# Mutating a nanobody against a Rhizobiaceae ribonuclease

Our starting design was a nanobody that sat with all three binding loops against its target, a ribonuclease from Rhizobiaceae. Nothing here was measured: structures and outcomes alike were computed.

The target, possibly one domain of the enzyme: MKTRAMMHLMRLAAVALGLANAPLAAAQESSASEGETGGGRTEYVLAVSWQPGFCETWPDRKECIGQTAERFDATNFSLHGLWPLKKSYCGVEADLKARDRKGDWLELPEVDMGDETAKRLLVAMPGVKSGLDRHQWLRNGTCQTANAEDYFALQLRLLDELNRSAVRALFADAIGKELDEKQIKQAFDQGFGAGAGDRVRMRCQSVNGRDVITGLTIGLSGDLSGKAELADLIQAAGPTEFKCAKGIADAAGRG

The starting nanobody: QVQLQESGGGLVQAGGSLRLSCAASGRSSNVNGMGWFRQAPGKEREFVAAIGWIRGPTNYADSVKGRFTISRDNAKNTVYLQMNSLKPEDTAVYYCAAGLLYWGELYAGYWGQGTQVTVSS

Here is the predicted structure of the unmutated complex.
């Protein structure tokens, strides 16, 4: 019934909520695209951030201190998380769930993953410096894969595919400039096939009267346990509303 | 620790307005945002709005965008929720919350006791 998406390592990762608390809404509300842009039903959401925009609203966070134009996250998408729809905290004890919901993520248990994956994740997910990996595993990963290694290795592979695509090229070429829905959807369609852009939501934040892009969420469906490519996972998902119609792809260090 | 006290709830006719206030006292270095959640009878508590305490970014639930405005007065350690064009479905207990505001989501470690808002048709 189900089949559920490639990357190099050495990349870093991202943030946004096009769904205004998309992780909560998607998790709380508690299945093949020929010629049509439909797909099946969205089962997962990959959340990636544009860290320069995110850090403009949170410059004092550990992962935002010292951000420069030379860092990986200045010109590449970064990981925020991978969210199974309608599930959260699977098999997680109530006390641990409560600690996670308070937001002191560095107080959560360290995530058990291989050294190579952990090293790559520190680059691809700057939020690891603030415990984002621990939060994402507890809330979302426990519902997704049998172990944390598989959960983060999958995200690293999918992020690498995104960062090698026309989508990343569009953002990197537009630093300091505004991007709109049409441009972003077209880049997704170029990188991942016709209709891919219909599975994307953009997250923006208003800062001093400017709408700044903080990230994207990408609807996915299919078997995540295999080696399915990002394009296949996107095409299998259902369409969604893009949300923020335009925003600025900010430069690192802009504050 | 942080203590939160809501005020401003009450009964209002549909189409009307209310302004909620939440005064914060005490300290926590882990708090960078405040906001509002609401819970209607028999429903789960849901997010309404949040604001960053120092830097000021705001986030709203889709159901209240354009009708509700969150704001703050740091001199008074107070956050406000201006609720306009109220509808009967806005009827709920409104809770002030404080915690980590991250990617538009408020991870609330501290809660007020709640204030009732009732919107009659």
């Amino acid at each position: 019934m189900k089949t559920r998406a490639m990357m190099h390592l050495m990349r870093l990762a991202a943030v946004a909520l096009g769904l205004a608390n998309a992780p909560l809404a998607a998790a709380q509300e508690s299945s093949a695209s020929e010629g049509e842009t439909g797909g099946g039903r969205t089962e997962y959401v990959l959340a990636v951030s544009w860290q320069p925009g995110f850090c403009e609203t949170w410059p004092d966070r550990k992962e935002c201190i010292g951000q420069t134009a030379e860092r990986f996250d200045a010109t590449n998408f970064s990981l925020h998380g991978l969210w199974p729809l309608k599930k959260s905290y699977c098999g997680v004890e109530a006390d641990l769930k409560a600690r996670d919901r308070k937001g002191d993520w560095l107080e959560l248990p360290e995530v058990d993953m291989g050294d190579e994956t952990a090293k790559r994740l520190l680059v691809a997910m700057p939020g690891v410096k603030s415990g984002l990996d621990r939060h994402q595993w507890l809330r979302n990963g426990t519902c997704q894969t049998a172990n944390a290694e598989d959960y983060f290795a999958l995200q690293l592979r999918l992020l690498d595919e995104l960062n090698r695509s026309a989508v990343r090229a569009l953002f990197a070429d537009a630093i300091g400039k505004e991007l709109d829905e049409k441009q972003i959807k077209q880049a997704f369609d170029q990188g991942f096939g016709a209709g891919a852009g219909d599975r994307v939501r953009m997250r923006c934040q208003s800062v001093n009267g400017r709408d700044v892009i903080t990230g994207l969420t990408i609807g996915l469906s299919g078997d995540l346990s295999g080696k399915a490519e990002l394009a296949d996972l996107i095409q299998a998902a259902g369409p969604t509303e893009f949300k923020c119609a335009k925003g600025i792809a900010d430069a690192a260090g802009r504050g | 620790q942080v203590q939160l006290q809501e005020s401003g709830g009450g009964l209002v006719q549909a189409g009307g307005s209310l302004r909620l206030s939440c005064a914060a006292s005490g300290r926590s270095s882990n708090v960078n945002g405040m906001g509002w959640f609401r819970q209607a009878p028999g429903k789960e508590r849901e997010f309404v709005a949040a604001i960053g305490w120092i830097r000021g970014p705001t986030n709203y639930a889709d159901s209240v965008k354009g009708r509700f405005t969150i704001s703050r007065d740091n001199a008074k350690n107070t956050v406000y929720l201006q609720m306009n064009s109220l509808k009967p479905e806005d009827t709920a207990v409104y809770y002030c919350a404080a915690g980590l505001l991250y990617w538009g989501e408020l991870y609330a470690g501290y809660w007020g006791q709640g204030t009732q808002v009732t919107v009659s048709s």

Numbering ran sequentially along each chain, not by an antibody scheme. CDR3 made most of the contacts. Its Tyr102 and Trp103 lay against target Phe54 and His80, its Tyr107 against target Trp105 and His135, and its Glu105 paired with target Arg139. CDR1 reached target Asp104 and Trp58, while CDR2 met target Pro59 and Gln205. Each new design was built on, and compared with, the best so far, called the reference.

## Arginine in place of Leu101

Of the two, the reference and the design with arginine at CDR3 position 101, the better predicted binder was the reference. Leucine had rested on target Trp58; with arginine, the nanobody could not be placed reliably. A positive charge may have been unwelcome there.

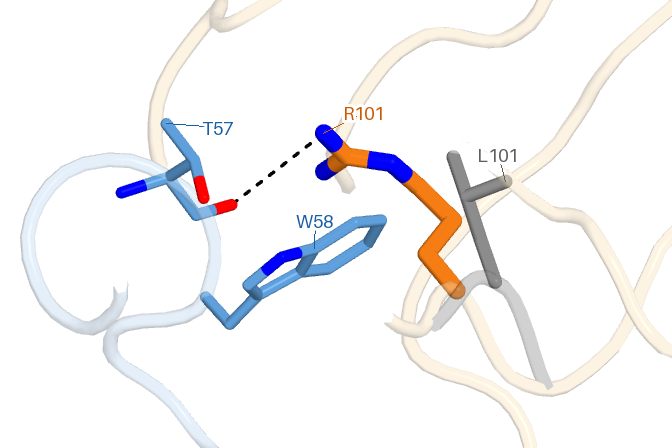
Arginine in place of Leu101 near target Thr57 and Trp58, with the old side chain gray, the new orange and the target blue. Only one of the repeated predictions is pictured each time, with dashes for its possible hydrogen bonds; the text follows the consensus of the predictions, so the two can differ.

## Serine in place of Asn30, valine in place of Pro57 and Tyr102

With these three mutations, one per loop, predicted affinity was far lower than the reference's. Asn30 had hydrogen-bonded to target Asp104, Pro57 had touched target Trp58, and Tyr102 had nestled among the target's aromatic rings. No dependable pose emerged, and no single mutation could be blamed.

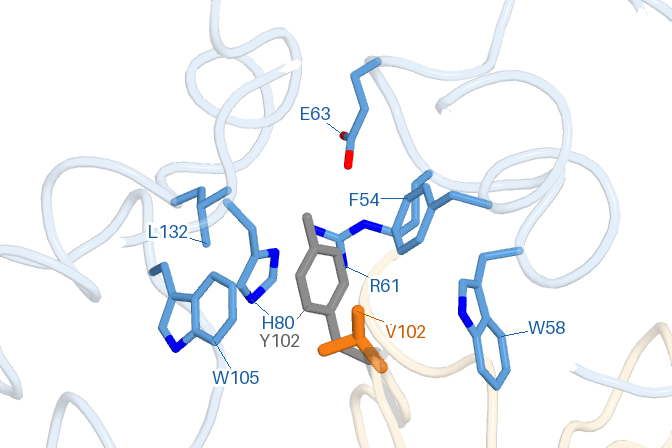
Valine in place of Tyr102, near target Phe54, His80 and Trp105.

## Alanine in place of Asn30, glycine in place of Asn59

Given this pair of mutations, the design was expected to bind far less well than the reference. Alanine could not keep a side-chain hydrogen bond to target Asp104. Asn59 had no lasting target contact, though glycine might have loosened CDR2. Without a trustworthy pose, both explanations remained guesses.

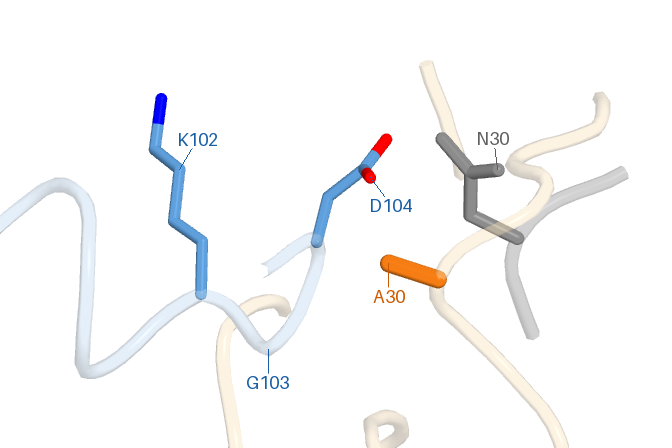
Alanine in place of Asn30, near target Lys102, Gly103 and Asp104.

## Valine in place of Leu101, isoleucine in place of Tyr107

Between the reference and this CDR3 double mutant, the prediction favored the reference. Leu101 had touched target Trp58, and Tyr107 had spread across target Arg101, Gly103, Trp105 and His135. Smaller, branched side chains perhaps covered those surfaces poorly, but the new placement was uncertain.

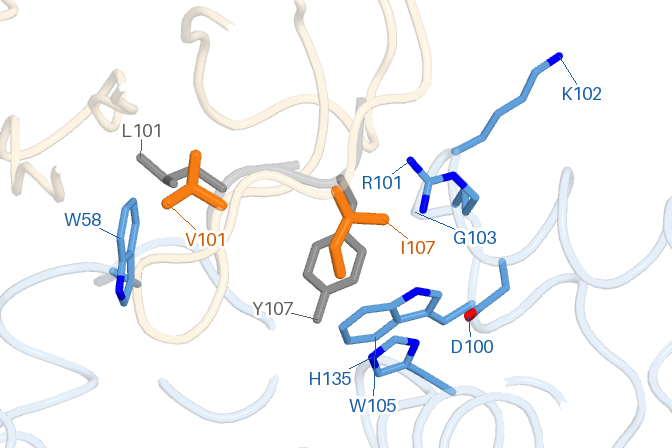
Valine in place of Leu101 and isoleucine in place of Tyr107, with target Trp58, Trp105 and His135.

## Lysine in place of Leu100, tyrosine in place of Leu101, phenylalanine in place of Tyr107

For these three CDR3 mutations, computed affinity was similar to that of the reference, which stayed. In a shifted pose, lysine hydrogen-bonded to the backbone of target Gly103 but lost leucine's contact with target Trp105. Tyrosine still met target Trp58, and phenylalanine gave up the hydrogen bond to target His135. Gains and losses may have cancelled.

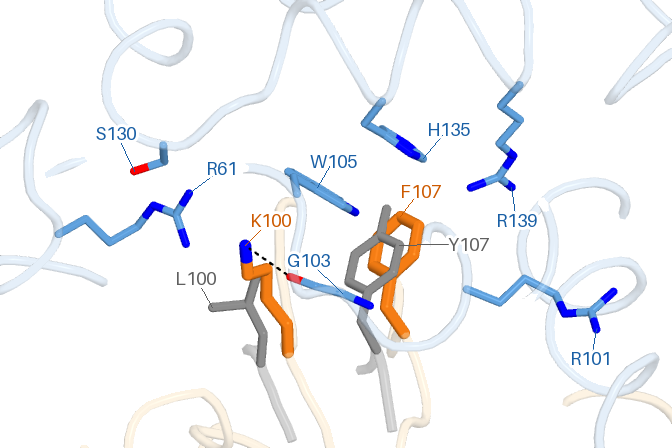
Lysine in place of Leu100 and phenylalanine in place of Tyr107, with target Gly103, Trp105 and His135.

## Leucine in place of Tyr102, tyrosine in place of Gly104, serine in place of Tyr107

Given these CDR3 mutations, binding was expected to fall far short of the reference. Two rings that had lain against target Trp105 were gone, and a bulky one replaced a glycine that had only grazed target Arg203. Lost packing or crowding could have mattered; no pose was clear enough to tell.

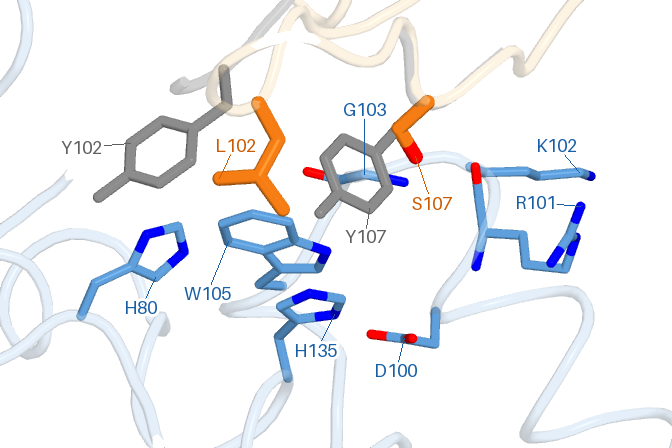
Leucine in place of Tyr102 and serine in place of Tyr107, laid onto the earlier pose near target His80, Trp105 and His135.

## Glutamine in place of Leu101

Of the reference and the glutamine design, neither was predicted to bind better, so leucine stayed. The pose moved, yet glutamine still leaned on target Trp58. This position apparently accepted a neutral polar side chain more readily than charged arginine.

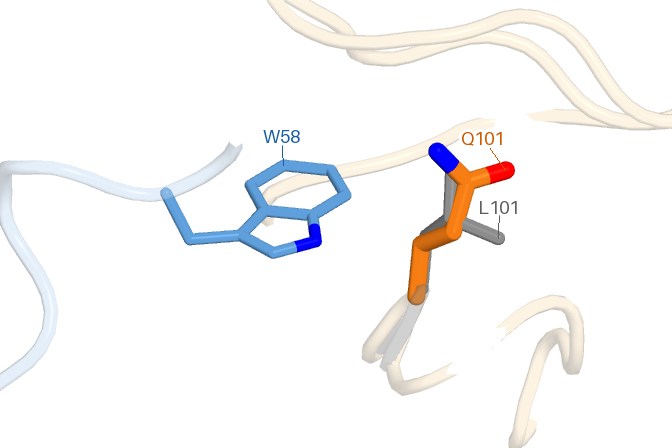
Glutamine in place of Leu101, beside target Trp58.

## Aspartate in place of Asn32

With aspartate at CDR1 position 32, predicted affinity was higher, and this design became the reference. Aspartate kept asparagine's contact with target Trp58 and added a salt bridge to target Arg61, probably helping by supplying a complementary charge in nearly the same shape. As the pose adjusted, binder Leu101 gained a backbone hydrogen bond to that arginine, and binder Tyr102 a hydrogen bond to target Glu63.

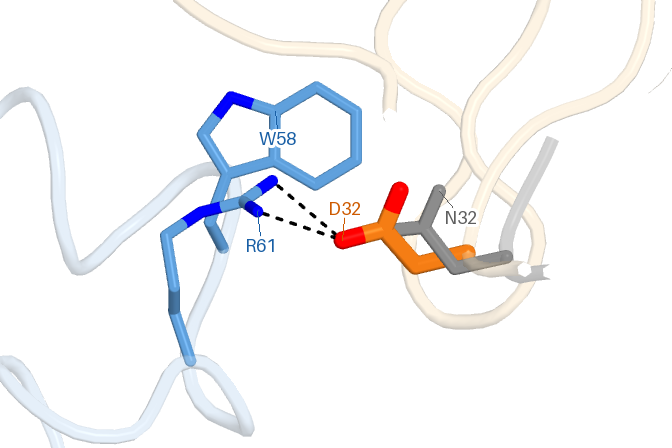
Aspartate in place of Asn32, with target Trp58 and Arg61.

## Valine in place of Pro57 and Leu101, aspartate in place of Leu100

Given these three mutations, the design was expected to trail the new reference badly in binding. Pro57 and Leu101 had both touched target Trp58, and Leu100 had lain on target Gly103 and Trp105. Burying a carboxylate there could have been costly, although no reliable pose supported that inference.

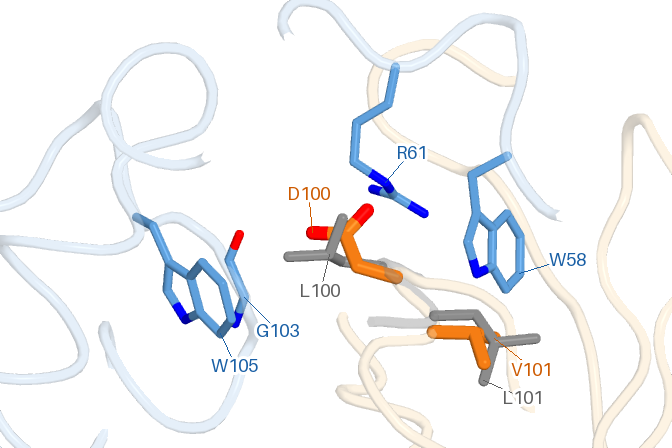
Aspartate in place of Leu100 and valine in place of Leu101, laid onto the earlier pose near target Trp58 and Trp105.

## Glycine in place of Arg55

Between the reference and the design with glycine at CDR2 position 55, the stronger modelled binder was the reference. Arginine had rested against target Pro59, whereas glycine held no consistent contact. The nanobody shifted, gaining a hydrogen bond to target Arg139 but losing one to target Glu63, along with Leu100's packing on target Gly103. Arginine may have braced the whole arrangement.

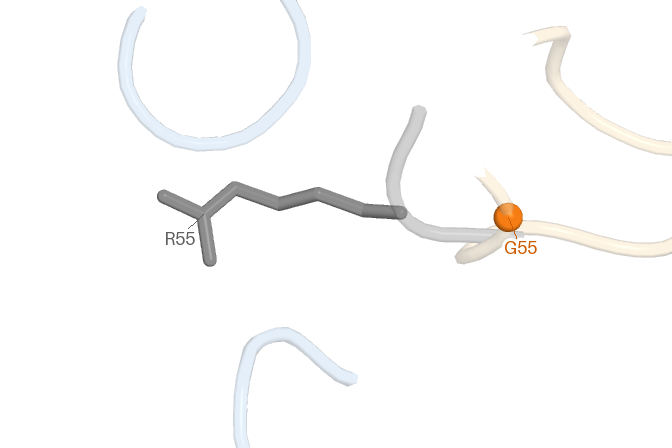
Glycine in place of Arg55, with the old binder laid onto the new pose and no target residue near enough to draw.

## Phenylalanine in place of Tyr107

Given phenylalanine alone at position 107, the design was expected to surpass the reference in binding, and it was carried forward. Removing the hydroxyl cost a hydrogen bond to target His135. But the ring, which in the reference touched only target Trp105 and His135, now also reached target Arg101 and Gly103, while binder Arg55 picked up target Thr57. Broader packing seemed to outweigh the lost bond.

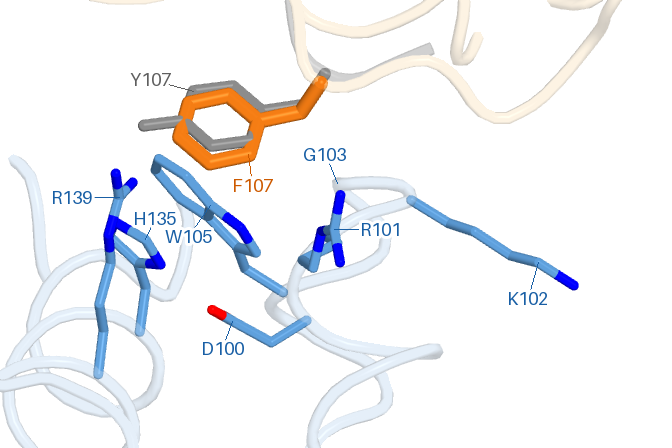
Phenylalanine in place of Tyr107, among target Arg101, Gly103, Trp105 and His135.

## Tryptophan in place of Asn30, arginine in place of Leu100, methionine in place of Tyr102

With these three mutations, computed affinity was higher, making this the reference. Tryptophan kept a hydrogen bond to target Asp104 and extended over target Lys102 and Gly103. Arginine preserved leucine's packing and hydrogen-bonded to the target backbone at Gly103 and Ser130. Methionine, like tyrosine, met target Phe54, His80 and Trp105.

The pose shifted, shedding some packing elsewhere but joining the backbones of binder Gly109 and target Lys102 by a hydrogen bond. The credit belonged to the set.

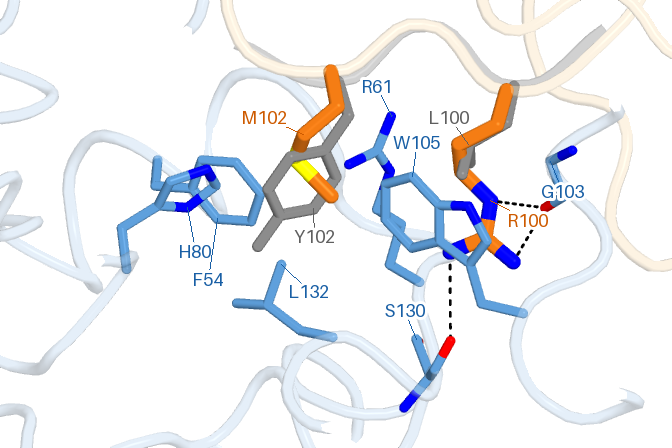
Arginine in place of Leu100 and methionine in place of Tyr102, with target Phe54, His80, Gly103, Trp105 and Ser130.

## Alanine in place of Gly33, serine in place of Met102

Of the reference and this double mutant, the better predicted binder was the mutant, which took over as reference. The contacts did not explain why. Position 33, in CDR1, had no stable target contact before or after. Of methionine's partners, serine kept only target Trp105, and binder Arg100 let go of target Gly103.

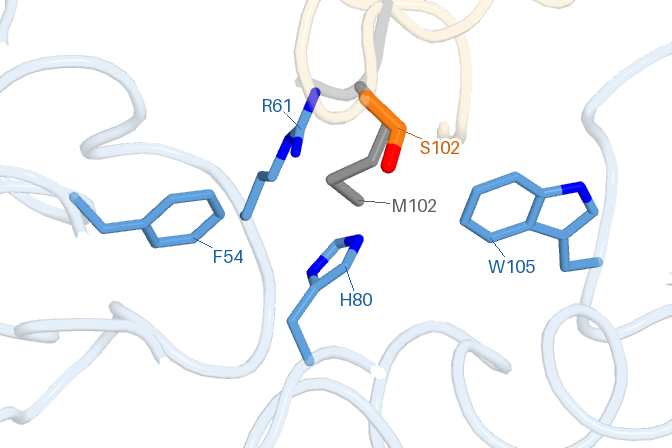
Serine in place of Met102, with target Phe54, Arg61, His80 and Trp105.

## Asparagine in place of Phe107

With asparagine at position 107, modelled affinity was lower than the reference's. Phenylalanine had spanned target Arg101, Trp105 and His135; asparagine reached only the tryptophan. This patch seemed to prefer a broad ring to a small polar group.

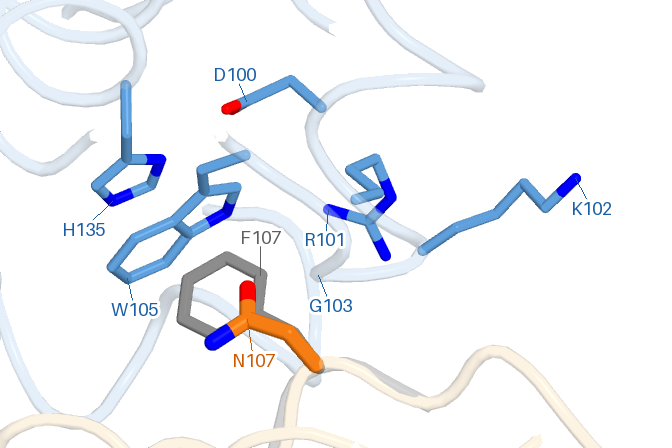
Asparagine in place of Phe107, with the old binder laid onto the new pose near target Arg101, Trp105 and His135.

## Asparagine in place of Trp30, tyrosine in place of Leu101

Given these two mutations, binding was expected to fall short of the reference. Asparagine still bonded to target Asp104 but no longer covered target Lys102 and Gly103. Tyrosine kept leucine's contacts with target Trp58 and Arg61. That pointed toward the missing tryptophan, though the pair did not isolate it.

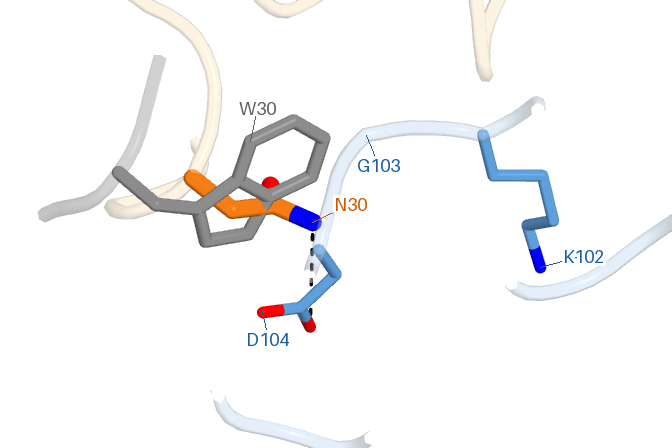
Asparagine in place of Trp30, beside target Lys102, Gly103 and Asp104.

## Leucine in place of Arg55, tyrosine in place of Pro57, tryptophan in place of Phe107

Between this triple mutant and the reference, the reference was by far the better predicted binder. Leucine lacked the hydrogen bond that arginine by now made to the backbone of target Glu56. Tyrosine traded target Trp58 for target Val207. Tryptophan added target Arg139, but binder Ala108 lost its backbone bond to target Arg101. The larger rings may have pushed the loops out of position.

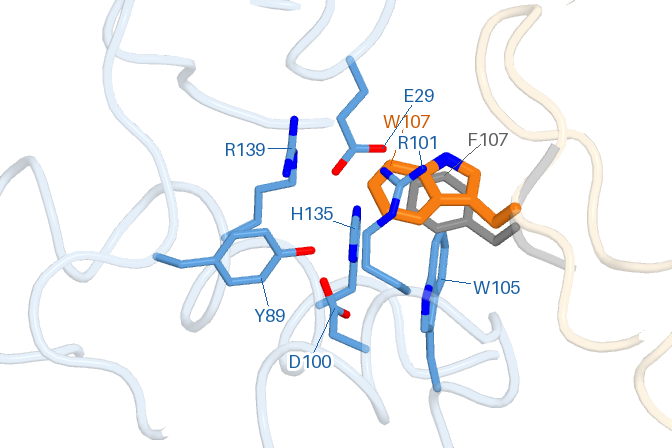
Tryptophan in place of Phe107, among target Arg101, Trp105, His135 and Arg139.

## Proline in place of Gly104, serine in place of Glu105, isoleucine in place of Phe107

With these CDR3 mutations, predicted affinity was far below the reference's. Serine could not replace glutamate's salt bridge to target Arg139, isoleucine lacked the ring that had met target Trp105 and His135, and proline might have strained the loop near target Arg203. The pose was unresolved, leaving each contribution unknown.

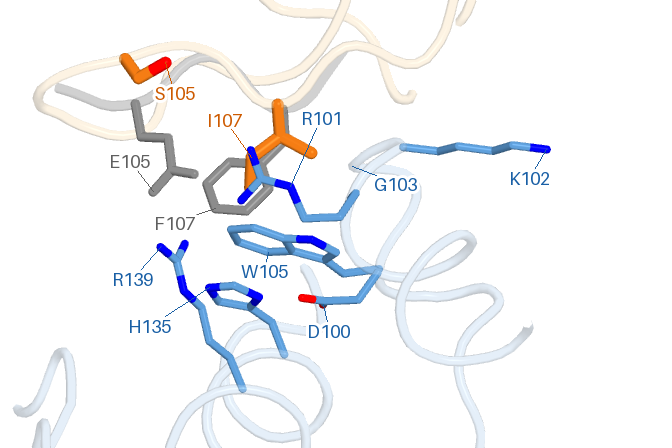
Serine in place of Glu105 and isoleucine in place of Phe107, laid onto the earlier pose near target Trp105, His135 and Arg139.

## What the predictions favored

The best design overall carried aspartate in place of Asn32, phenylalanine in place of Tyr107, tryptophan in place of Asn30, arginine in place of Leu100, alanine in place of Gly33 and serine in place of Tyr102. It was predicted to bind far better than the start, through a confidently modelled interface.

Its sequence: QVQLQESGGGLVQAGGSLRLSCAASGRSSWVDAMGWFRQAPGKEREFVAAIGWIRGPTNYADSVKGRFTISRDNAKNTVYLQMNSLKPEDTAVYYCAAGRLSWGELFAGYWGQGTQVTVSS

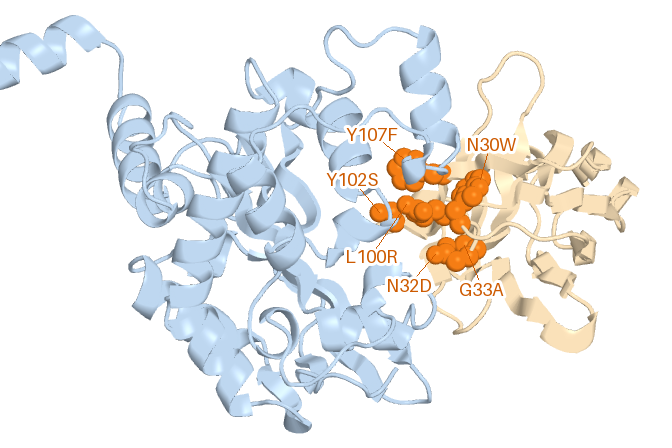
The whole final complex, with the target pale blue, the binder pale orange and side chains that differ from the start as orange spheres.

So what did this target want? The clearest predictions, from single mutations, favored a small acid at binder position 32 facing target Arg61, phenylalanine at 107 against target Trp105 and His135, and arginine over glycine at 55, beside target Pro59. In combinations, they favored a broad tryptophan at 30 over the target's Lys102 to Asp104 stretch, a hydrogen-bonding arginine at 100, and alanine at 33 with serine at 102. Position 101 accepted leucine or glutamine against target Trp58.

The interface also rested on binder residues never tested alone: Pro57 on target Trp58, Trp103 against target His80 and Trp83, Glu105 paired with target Arg139, and the backbone of Ala108 and Gly109 bonded to target Arg101 and Lys102.

The predictions argued against arginine at binder position 101, glycine at 55 and asparagine at 107. More tentatively, since these came only in groups, they disfavored replacing Pro57, Gly104 or Glu105, and placing aspartate at 100, small residues at 30, or isoleucine, serine or tryptophan at 107.